The target is a NUDIX hydrolase from Gammaproteobacteria, with the sequence: MKYCSTCGSSDIELKIPKNDNIKRYCCNNCSAIFYTNPNVVVGALCIRNEKILMAKRNIEPRKGLWTLPAGFLENSETLQEGALRETMEETGSAAKIVMPYTTFSLPHINQIHVFYLADLLDDNYGPTFESMDVQLFDKDKILWNEIAFPTVEKTLKYYLNDIEKDKFIYREEDIKLW

The starting design is a 70-residue minibinder: DRLRHSAMWETDLVAWGLMEKGFRVLDYSNYEDGDDIVLVFIIEDRNGNRYRLTVRVDEELKATHKLEKL

Predicted structure:
Amino acid sequence: MKYCSTCGSSDIELKIPKNDNIKRYCCNNCSAIFYTNPNVVVGALCIRNEKILMAKRNIEPRKGLWTLPAGFLENSETLQEGALRETMEETGSAAKIVMPYTTFSLPHINQIHVFYLADLLDDNYGPTFESMDVQLFDKDKILWNEIAFPTVEKTLKYYLNDIEKDKFIYREEDIKLW
Amino acid sequence: DRLRHSAMWETDLVAWGLMEKGFRVLDYSNYEDGDDIVLVFIIEDRNGNRYRLTVRVDEELKATHKLEKL
């Protein structure tokens, strides 16, 4: 943070404010205190005819690699609403939530990644601004060398395990770097 | 917006790459600088050496890196 969003001062200090126990950005000119919270990614593993809906990224990072429809949760929506919104925006198809599926805590970068298992409700999927290609994949045709993000890869692997065992279970995973 | 989303995904990828190379992330922050988003990692190698890794994501979504020993 370079400037106070309240008064415009550059006199910003990272310190523990009175009656607190965590360092916050504090403006020394107007005494404003700035609190930050983790960002939440919401997405969905959408299934139709036993195939998985995947999107080929049209934007950096990892342009040209495959992912699940997902994006950042916005204010004034639930996790499920965000996952369905991102699915429509990135693929053009409607989906229905089946169950919460995977949750990843990434405290080292202040992120939480949440994926739902969902049913794809139509075949209207296709390219969008954010996705240069959108396809349904058989489980044995997933392009593992071309998966854009680790939490997407982990979610897909859990799904393949659950299909094999014919049982879907929710998982919460902490990504620990030490 | 596309820049903010790109920078947040870039953050995830950078952190995973650092972990694979044997660094730990001690601290992370980000800020806007004009039309760019700047990611700052304080990292430590297996020998206890500390570095600042600065990653700048511009409006073309291009990421550039700068590593400084602390």

The site combines hydrophobic side chains, among them the target's Phe72, Ile109, Phe149 and Pro150, with a charged loop running from Glu60 to Arg62 and a tail ending in Leu177 and Trp178. The binder meets it mainly with its first helix, whose Trp9 lies against target Val41, Pro61, Phe72 and Phe149, while its Trp16 rests on Pro150 and Ile175. The binder's first strand adds contacts alongside.

All structures and changes in binding described here are computed, and none is measured. Every mutation is in the binder, and each variant is compared with the template, the best design up to that point.

In the p.Val25Leu variant, the binder's predicted hold on the target is much weaker. Val25, in the first strand, lies against target His108, but with leucine the complex cannot be placed reliably. Valine's branched, compact shape suits a strand, and the longer leucine may fit less well. The template is unchanged.

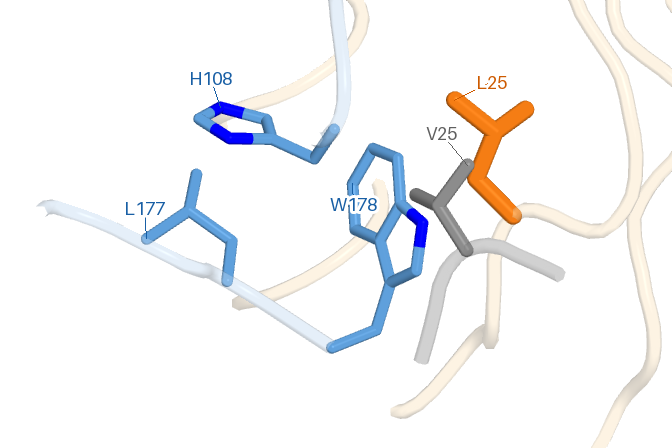
The p.Val25Leu site near target His108, Leu177 and Trp178, with the old side chain gray, the new one orange and the target's residues blue. These views use one predicted model apiece and draw its polar contacts as dashes; the discussion ignores those that don't recur across predictions.

With p.Asp12Asn, p.Ala15Asn and p.Asp33Glu together, the binder is predicted to bind more loosely. In the template, Asp12 touches target Ile109, Ala15 grazes His108 and Ile109, and Asp33 forms a salt bridge with Lys2. The variant has no dependable modelled arrangement and is dropped. Polar amides may be poor partners for Ile109, though no single mutation can be blamed.

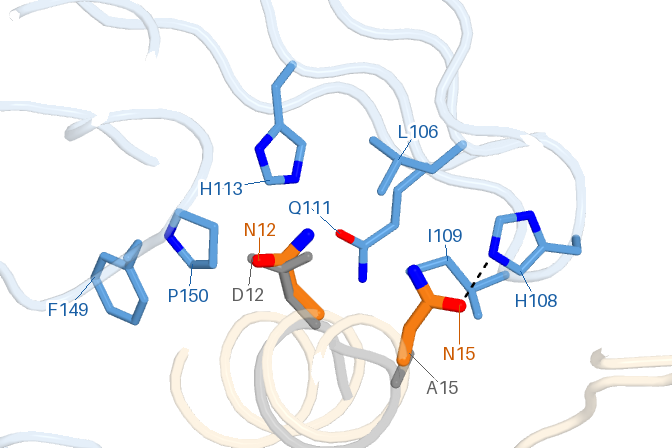
Mutations p.Asp12Asn and p.Ala15Asn near target Leu106, His108, Ile109 and Phe149.

For p.Asp12Phe, the computed effect on binding is favorable. Where aspartate touches only target Ile109, the ring reaches Leu106, Ile109, His113, Phe149, Pro150 and Thr151. It probably fills a largely hydrophobic hollow in which a carboxylate is costly to bury. Elsewhere, binder Ala15 settles against Ile109, Val25 gains a backbone hydrogen bond with Leu177, and Tyr31 meets Met1. This variant becomes the template.

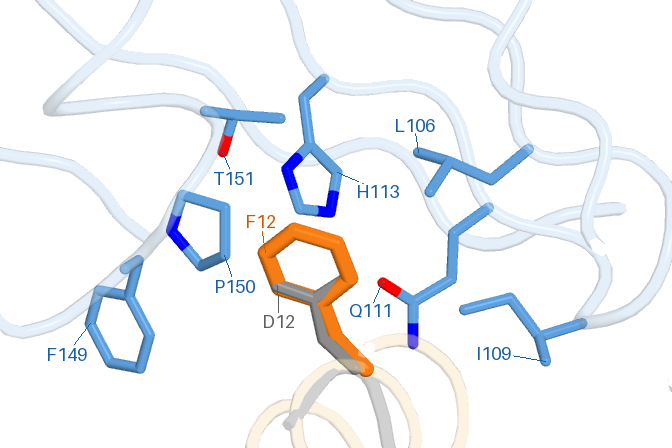
Mutation p.Asp12Phe among target Leu106, Ile109, His113, Phe149, Pro150 and Thr151.

In the p.Phe23Glu variant, the modelled hold is far weaker. Phe23, in the loop after the helix, only brushes target Leu177, so that contact hardly explains why the variant's position on the target becomes uncertain. The ring may support the binder's own fold in a way a charged side chain cannot. Phenylalanine stays.

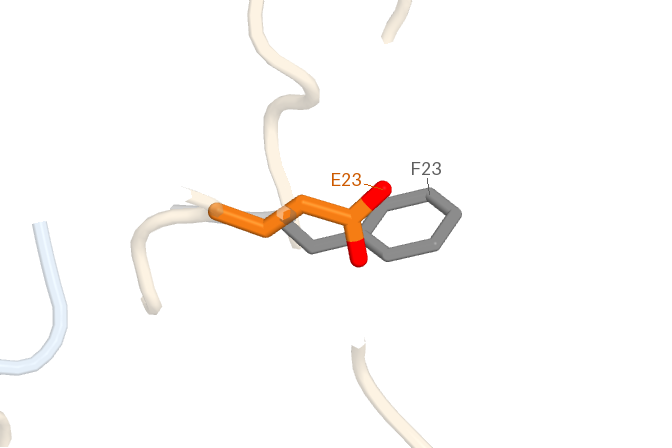
Mutation p.Phe23Glu overlaid on the template's pose, with no target residue close enough to be drawn.

Once p.Ala15Phe, p.Asn30Asp and p.Phe41Leu are introduced, the binder is expected to bind much more loosely. Ala15 rests on target Ile109, Asn30 pairs its backbone with that of Met1, and Phe41, in the second strand, skims Ile109. No trustworthy complex emerges, and the set is discarded. Crowding at position 15 and a disturbed binder core at position 41 are both plausible.

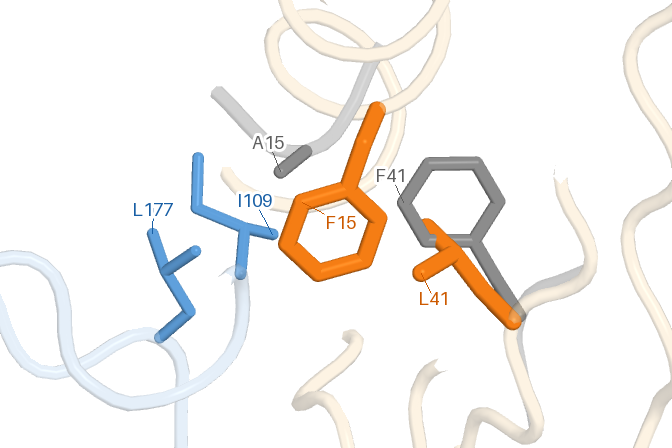
Mutations p.Ala15Phe and p.Phe41Leu overlaid on the template's pose, near target Ile109 and Leu177.

For p.Ala15Asn alone, the predicted effect is strongly unfavorable. Alanine's methyl group sits against target Ile109, whereas asparagine leaves the binding geometry unresolved. A larger, polar group probably suits this close nonpolar contact poorly, and asparagine is also a weaker helix former. Alanine is retained.

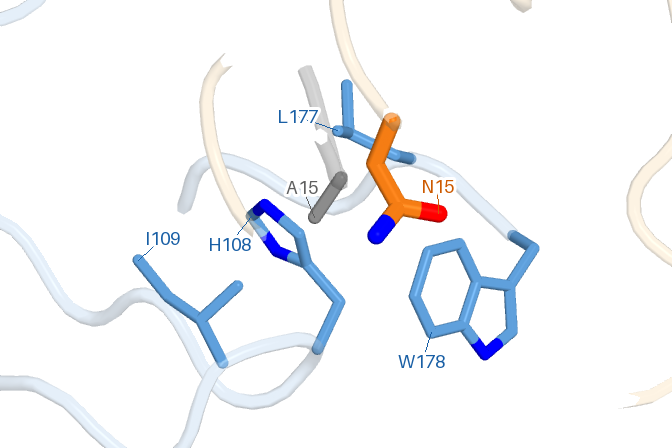
Mutation p.Ala15Asn near target His108, Ile109, Leu177 and Trp178.

In the variant combining p.Ala15Val, p.Phe23Tyr and p.Asp33Asn, the computed hold is weaker. Val15 keeps target Ile109 and adds Leu177, Tyr23 still just reaches Leu177, and Asn33 exchanges the salt bridge with Lys2 for a hydrogen bond. Binder Val25 loses His108, and Tyr31 loses Met1. The causes cannot be separated, although the result fits a preference for a small residue at position 15. The template stands.

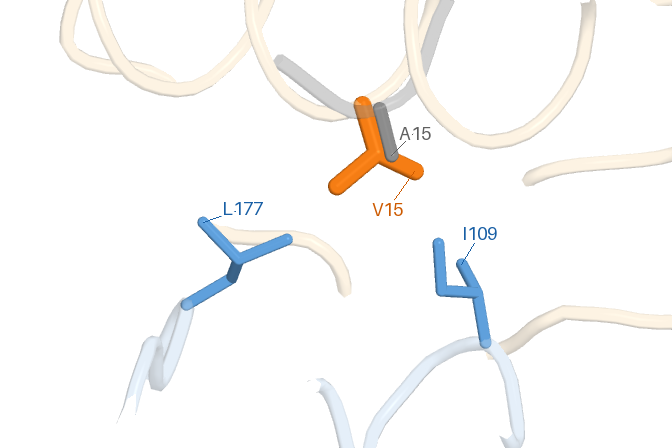
Mutation p.Ala15Val beside target Ile109 and Leu177.

With p.His5Glu, the binder is predicted to bind about as before. Glutamate lies against target Phe72 as histidine does, but brings a negative charge near Glu74, Glu86 and Glu130. Binder Ala15, Val25 and Tyr31 also lose contacts. Water may screen the like charges, which would explain the tolerance. The template keeps histidine.

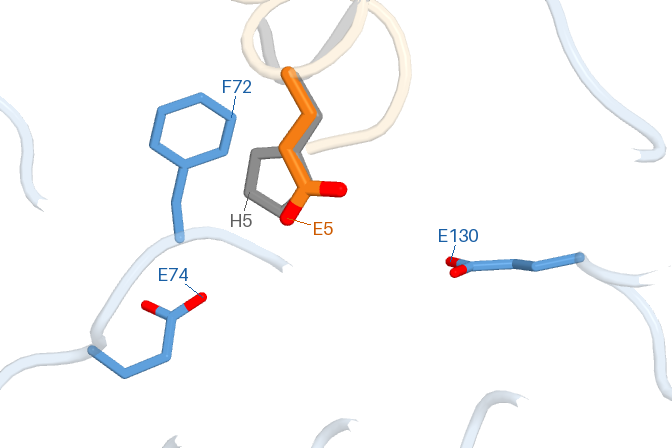
Mutation p.His5Glu near target Phe72, Glu74 and Glu130.

For p.Glu10Ser, p.Leu13Ala and p.Arg24Gln together, the modelled effect on binding is unfavorable. Ser10 makes fuller contact with target Pro61 than glutamate does. Ala13 retains Pro61 and Arg62, adding a backbone hydrogen bond to the latter, but gives up leucine's contact with Phe149, while Gln24 lets go of Trp178. Lost hydrophobic burial may outweigh the gains, though no mutation is isolated. None is kept.

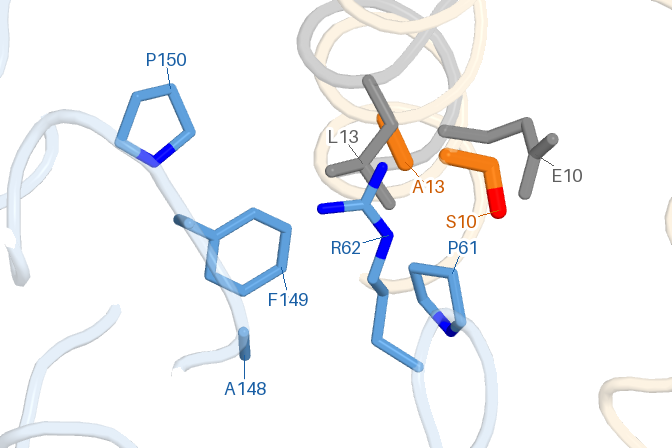
Mutations p.Leu13Ala and p.Glu10Ser near target Pro61, Arg62 and Phe149.

In the p.Arg24Lys variant, the predicted hold is essentially unchanged. Lysine lies along target Trp178 as arginine does, and only the contact between binder Tyr31 and target Met1 disappears. Either long, positive side chain seems able to cover the indole ring. Arginine remains in the template.

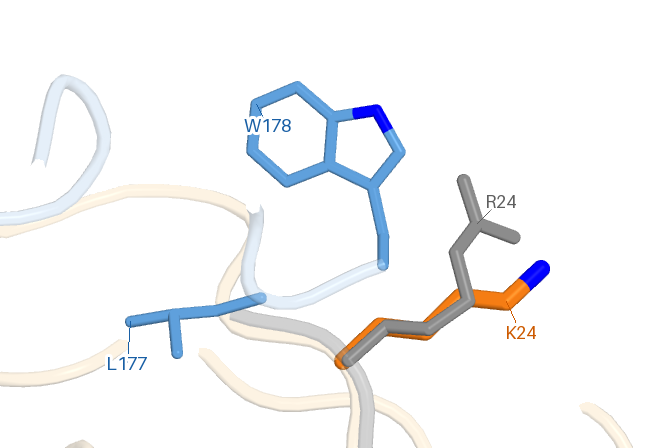
Mutation p.Arg24Lys beside target Leu177 and Trp178.

Once p.His5Glu, p.Met8Leu and p.Met19Phe are combined, the binder is predicted to bind more tightly. Glu5 stays on target Phe72, close to Glu74. Leu8 preserves methionine's contacts with Asn39 and Phe72 and its backbone hydrogen bond to Gln111, and Phe19 takes over the contact with Leu177.

Around the target's tail, binder Ala15 and Val25 now meet Trp178 and Trp16 meets Leu177. In exchange, binder Arg24 leaves Trp178, Ala15 leaves Ile109 and Phe12 leaves Phe149. Since p.His5Glu alone makes little predicted difference, the gain may come from replacing flexible methionines with firmer hydrophobic shapes, but neither replacement is tested separately. All three mutations enter the template.

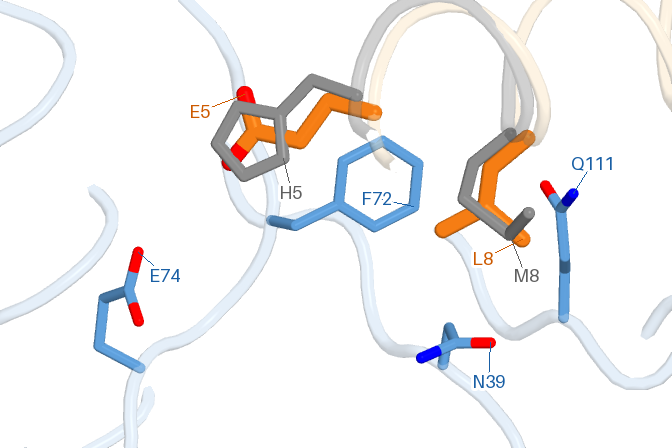
Mutations p.Met8Leu and p.His5Glu near target Asn39, Phe72, Glu74 and Gln111.

For p.Ser6Leu, the computed effect is strongly unfavorable. Serine donates a hydrogen bond to the backbone of target Glu60, whereas leucine can only lean on Glu60 and Pro61. Contacts with the target's tail also rearrange. The added bulk probably covers a polar backbone group without satisfying it, and may displace the helix. Serine is kept.

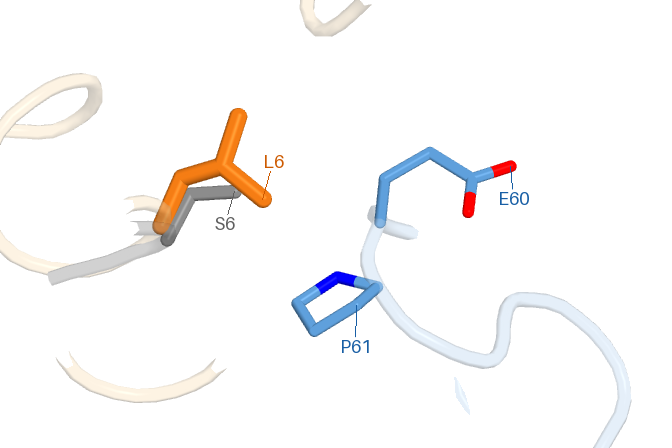
Mutation p.Ser6Leu beside target Glu60 and Pro61.

In the p.Gly17Ala variant, the modelled hold is weaker. Neither residue has a lasting contact with the target, and alanine usually stabilizes a helix, so local contacts offer no explanation. Binder Ala15, Val25 and Tyr28 all lose target Trp178 while Arg24 regains it, suggesting an indirect shift. Glycine stays.

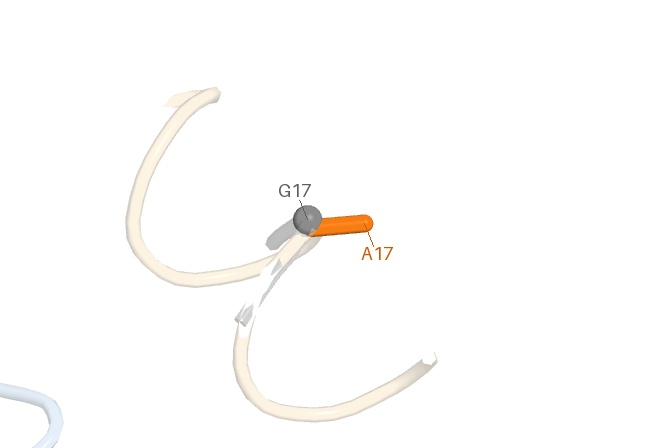
Mutation p.Gly17Ala, with no target residue close enough to be drawn.

With p.Arg2Tyr, p.Leu13Met and p.Val25Arg, the binder is expected to bind far more loosely. In the template, Arg2 lies on target Phe129, Leu13 on Pro61, Arg62 and Phe149, and Val25 on Trp178. The variant finds no reliable placement and is set aside. It disturbs separate parts of the interface at once, so the cause remains open.

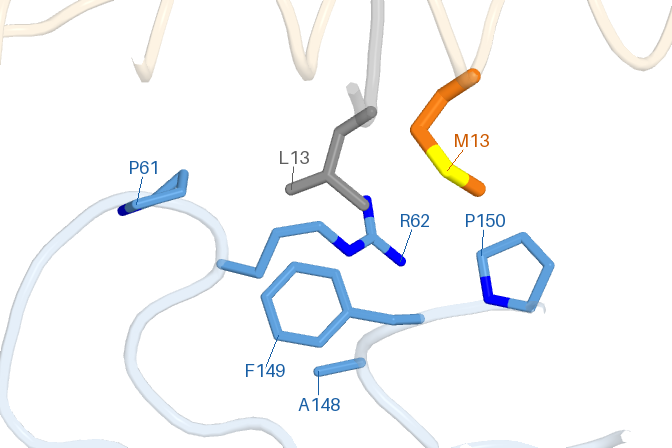
Mutation p.Leu13Met near target Pro61, Arg62 and Phe149.

For p.Leu13Phe, the predicted effect on binding is markedly unfavorable. The ring keeps target Arg62 but loses Pro61 and Phe149, and binder Ala15, Val25 and Tyr28 part from Trp178. With the alanine and methionine variants, this suggests that the recess selects for leucine's shape, and hydrophobicity alone is not enough. The template retains leucine.

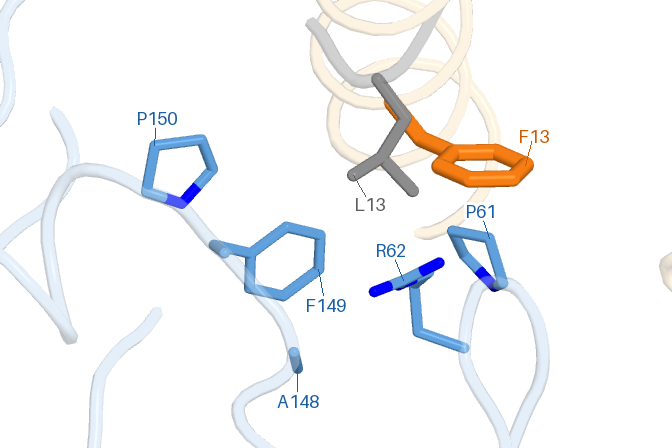
Mutation p.Leu13Phe near target Pro61, Arg62, Phe149 and Pro150.

In the p.Thr64Ser variant, the computed hold is about the same. Position 64, in the fourth strand, makes no persistent contact with the target as either residue, which fits the indifference to a lost methyl group. A salt bridge appears between binder Asp33 and target Lys2 without evident benefit. Threonine remains.

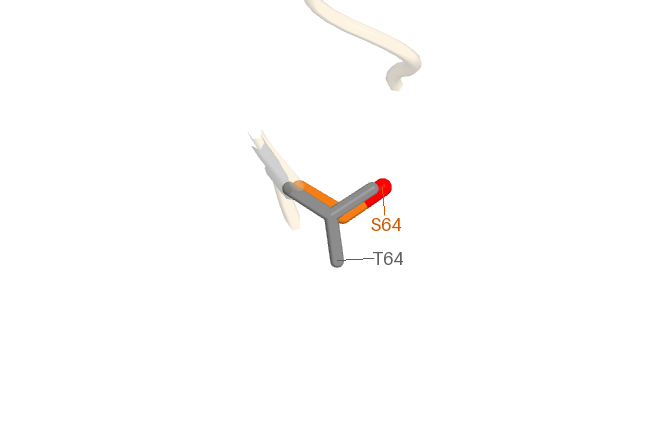
Mutation p.Thr64Ser, with no target residue close enough to be drawn.

Once p.Ser6Leu, p.Asn47Asp and p.Thr54Ser are made together, the binder is predicted to bind much more loosely. Leu6 again trades the hydrogen bond to target Glu60 for nonpolar contact with Glu60 and Pro61. Positions 47 and 54, in a loop and the third strand, stay clear of the target. The leucine is the likely cause, given its similar effect alone, and the template is unchanged.

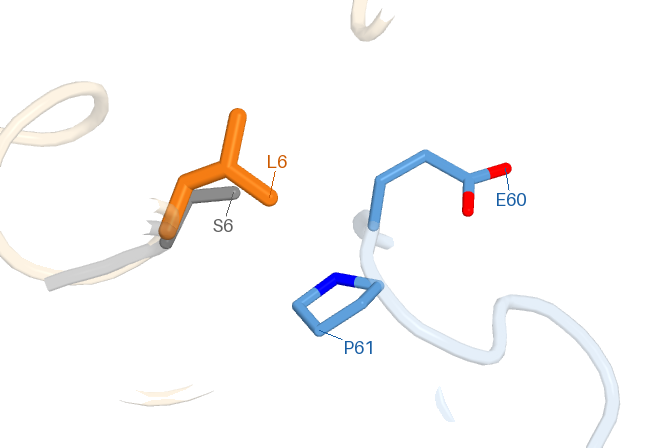
Mutation p.Ser6Leu in the combined variant, beside target Glu60 and Pro61.

The best design overall carries p.His5Glu, p.Met8Leu, p.Asp12Phe and p.Met19Phe. Its interface is modelled with confidence, and its predicted binding is far stronger than that of the starting design.

Its sequence is: DRLRESALWETFLVAWGLFEKGFRVLDYSNYEDGDDIVLVFIIEDRNGNRYRLTVRVDEELKATHKLEKL

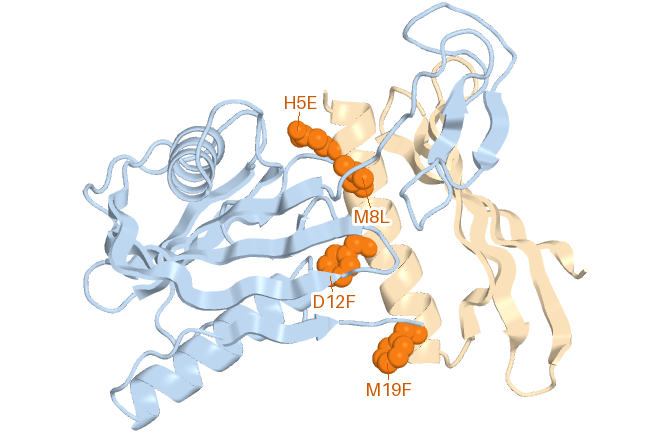
The final complex, with the target pale blue, the binder pale orange and the side chains that differ from the start shown as orange spheres.

For this target, the predictions favor a helix with a closely fitted hydrophobic face. The clearest gain comes from an aromatic ring at binder position 12, set among target Leu106, Ile109, His113 and Pro150. Beside it, the favored residues are leucine at 13, against Pro61 and Phe149, and a small hydrogen-bond donor at 6, facing the Glu60 backbone. Binder Trp9 and Trp16 make broad contacts throughout, although neither is varied. Leu8 on target Phe72 and Phe19 on Leu177 are supported only as part of a combination, and compact Ala15 and Val25 accommodate the target's tail.

Binder position 5 tolerates glutamate, 24 lysine and 64 serine. The predictions argue against bulk at 6, a ring at 13, larger or polar residues at 15 and longer ones at 25. They also favor leaving Gly17 alone and keeping an acidic residue out of position 23, even though these positions have little or no contact with the target.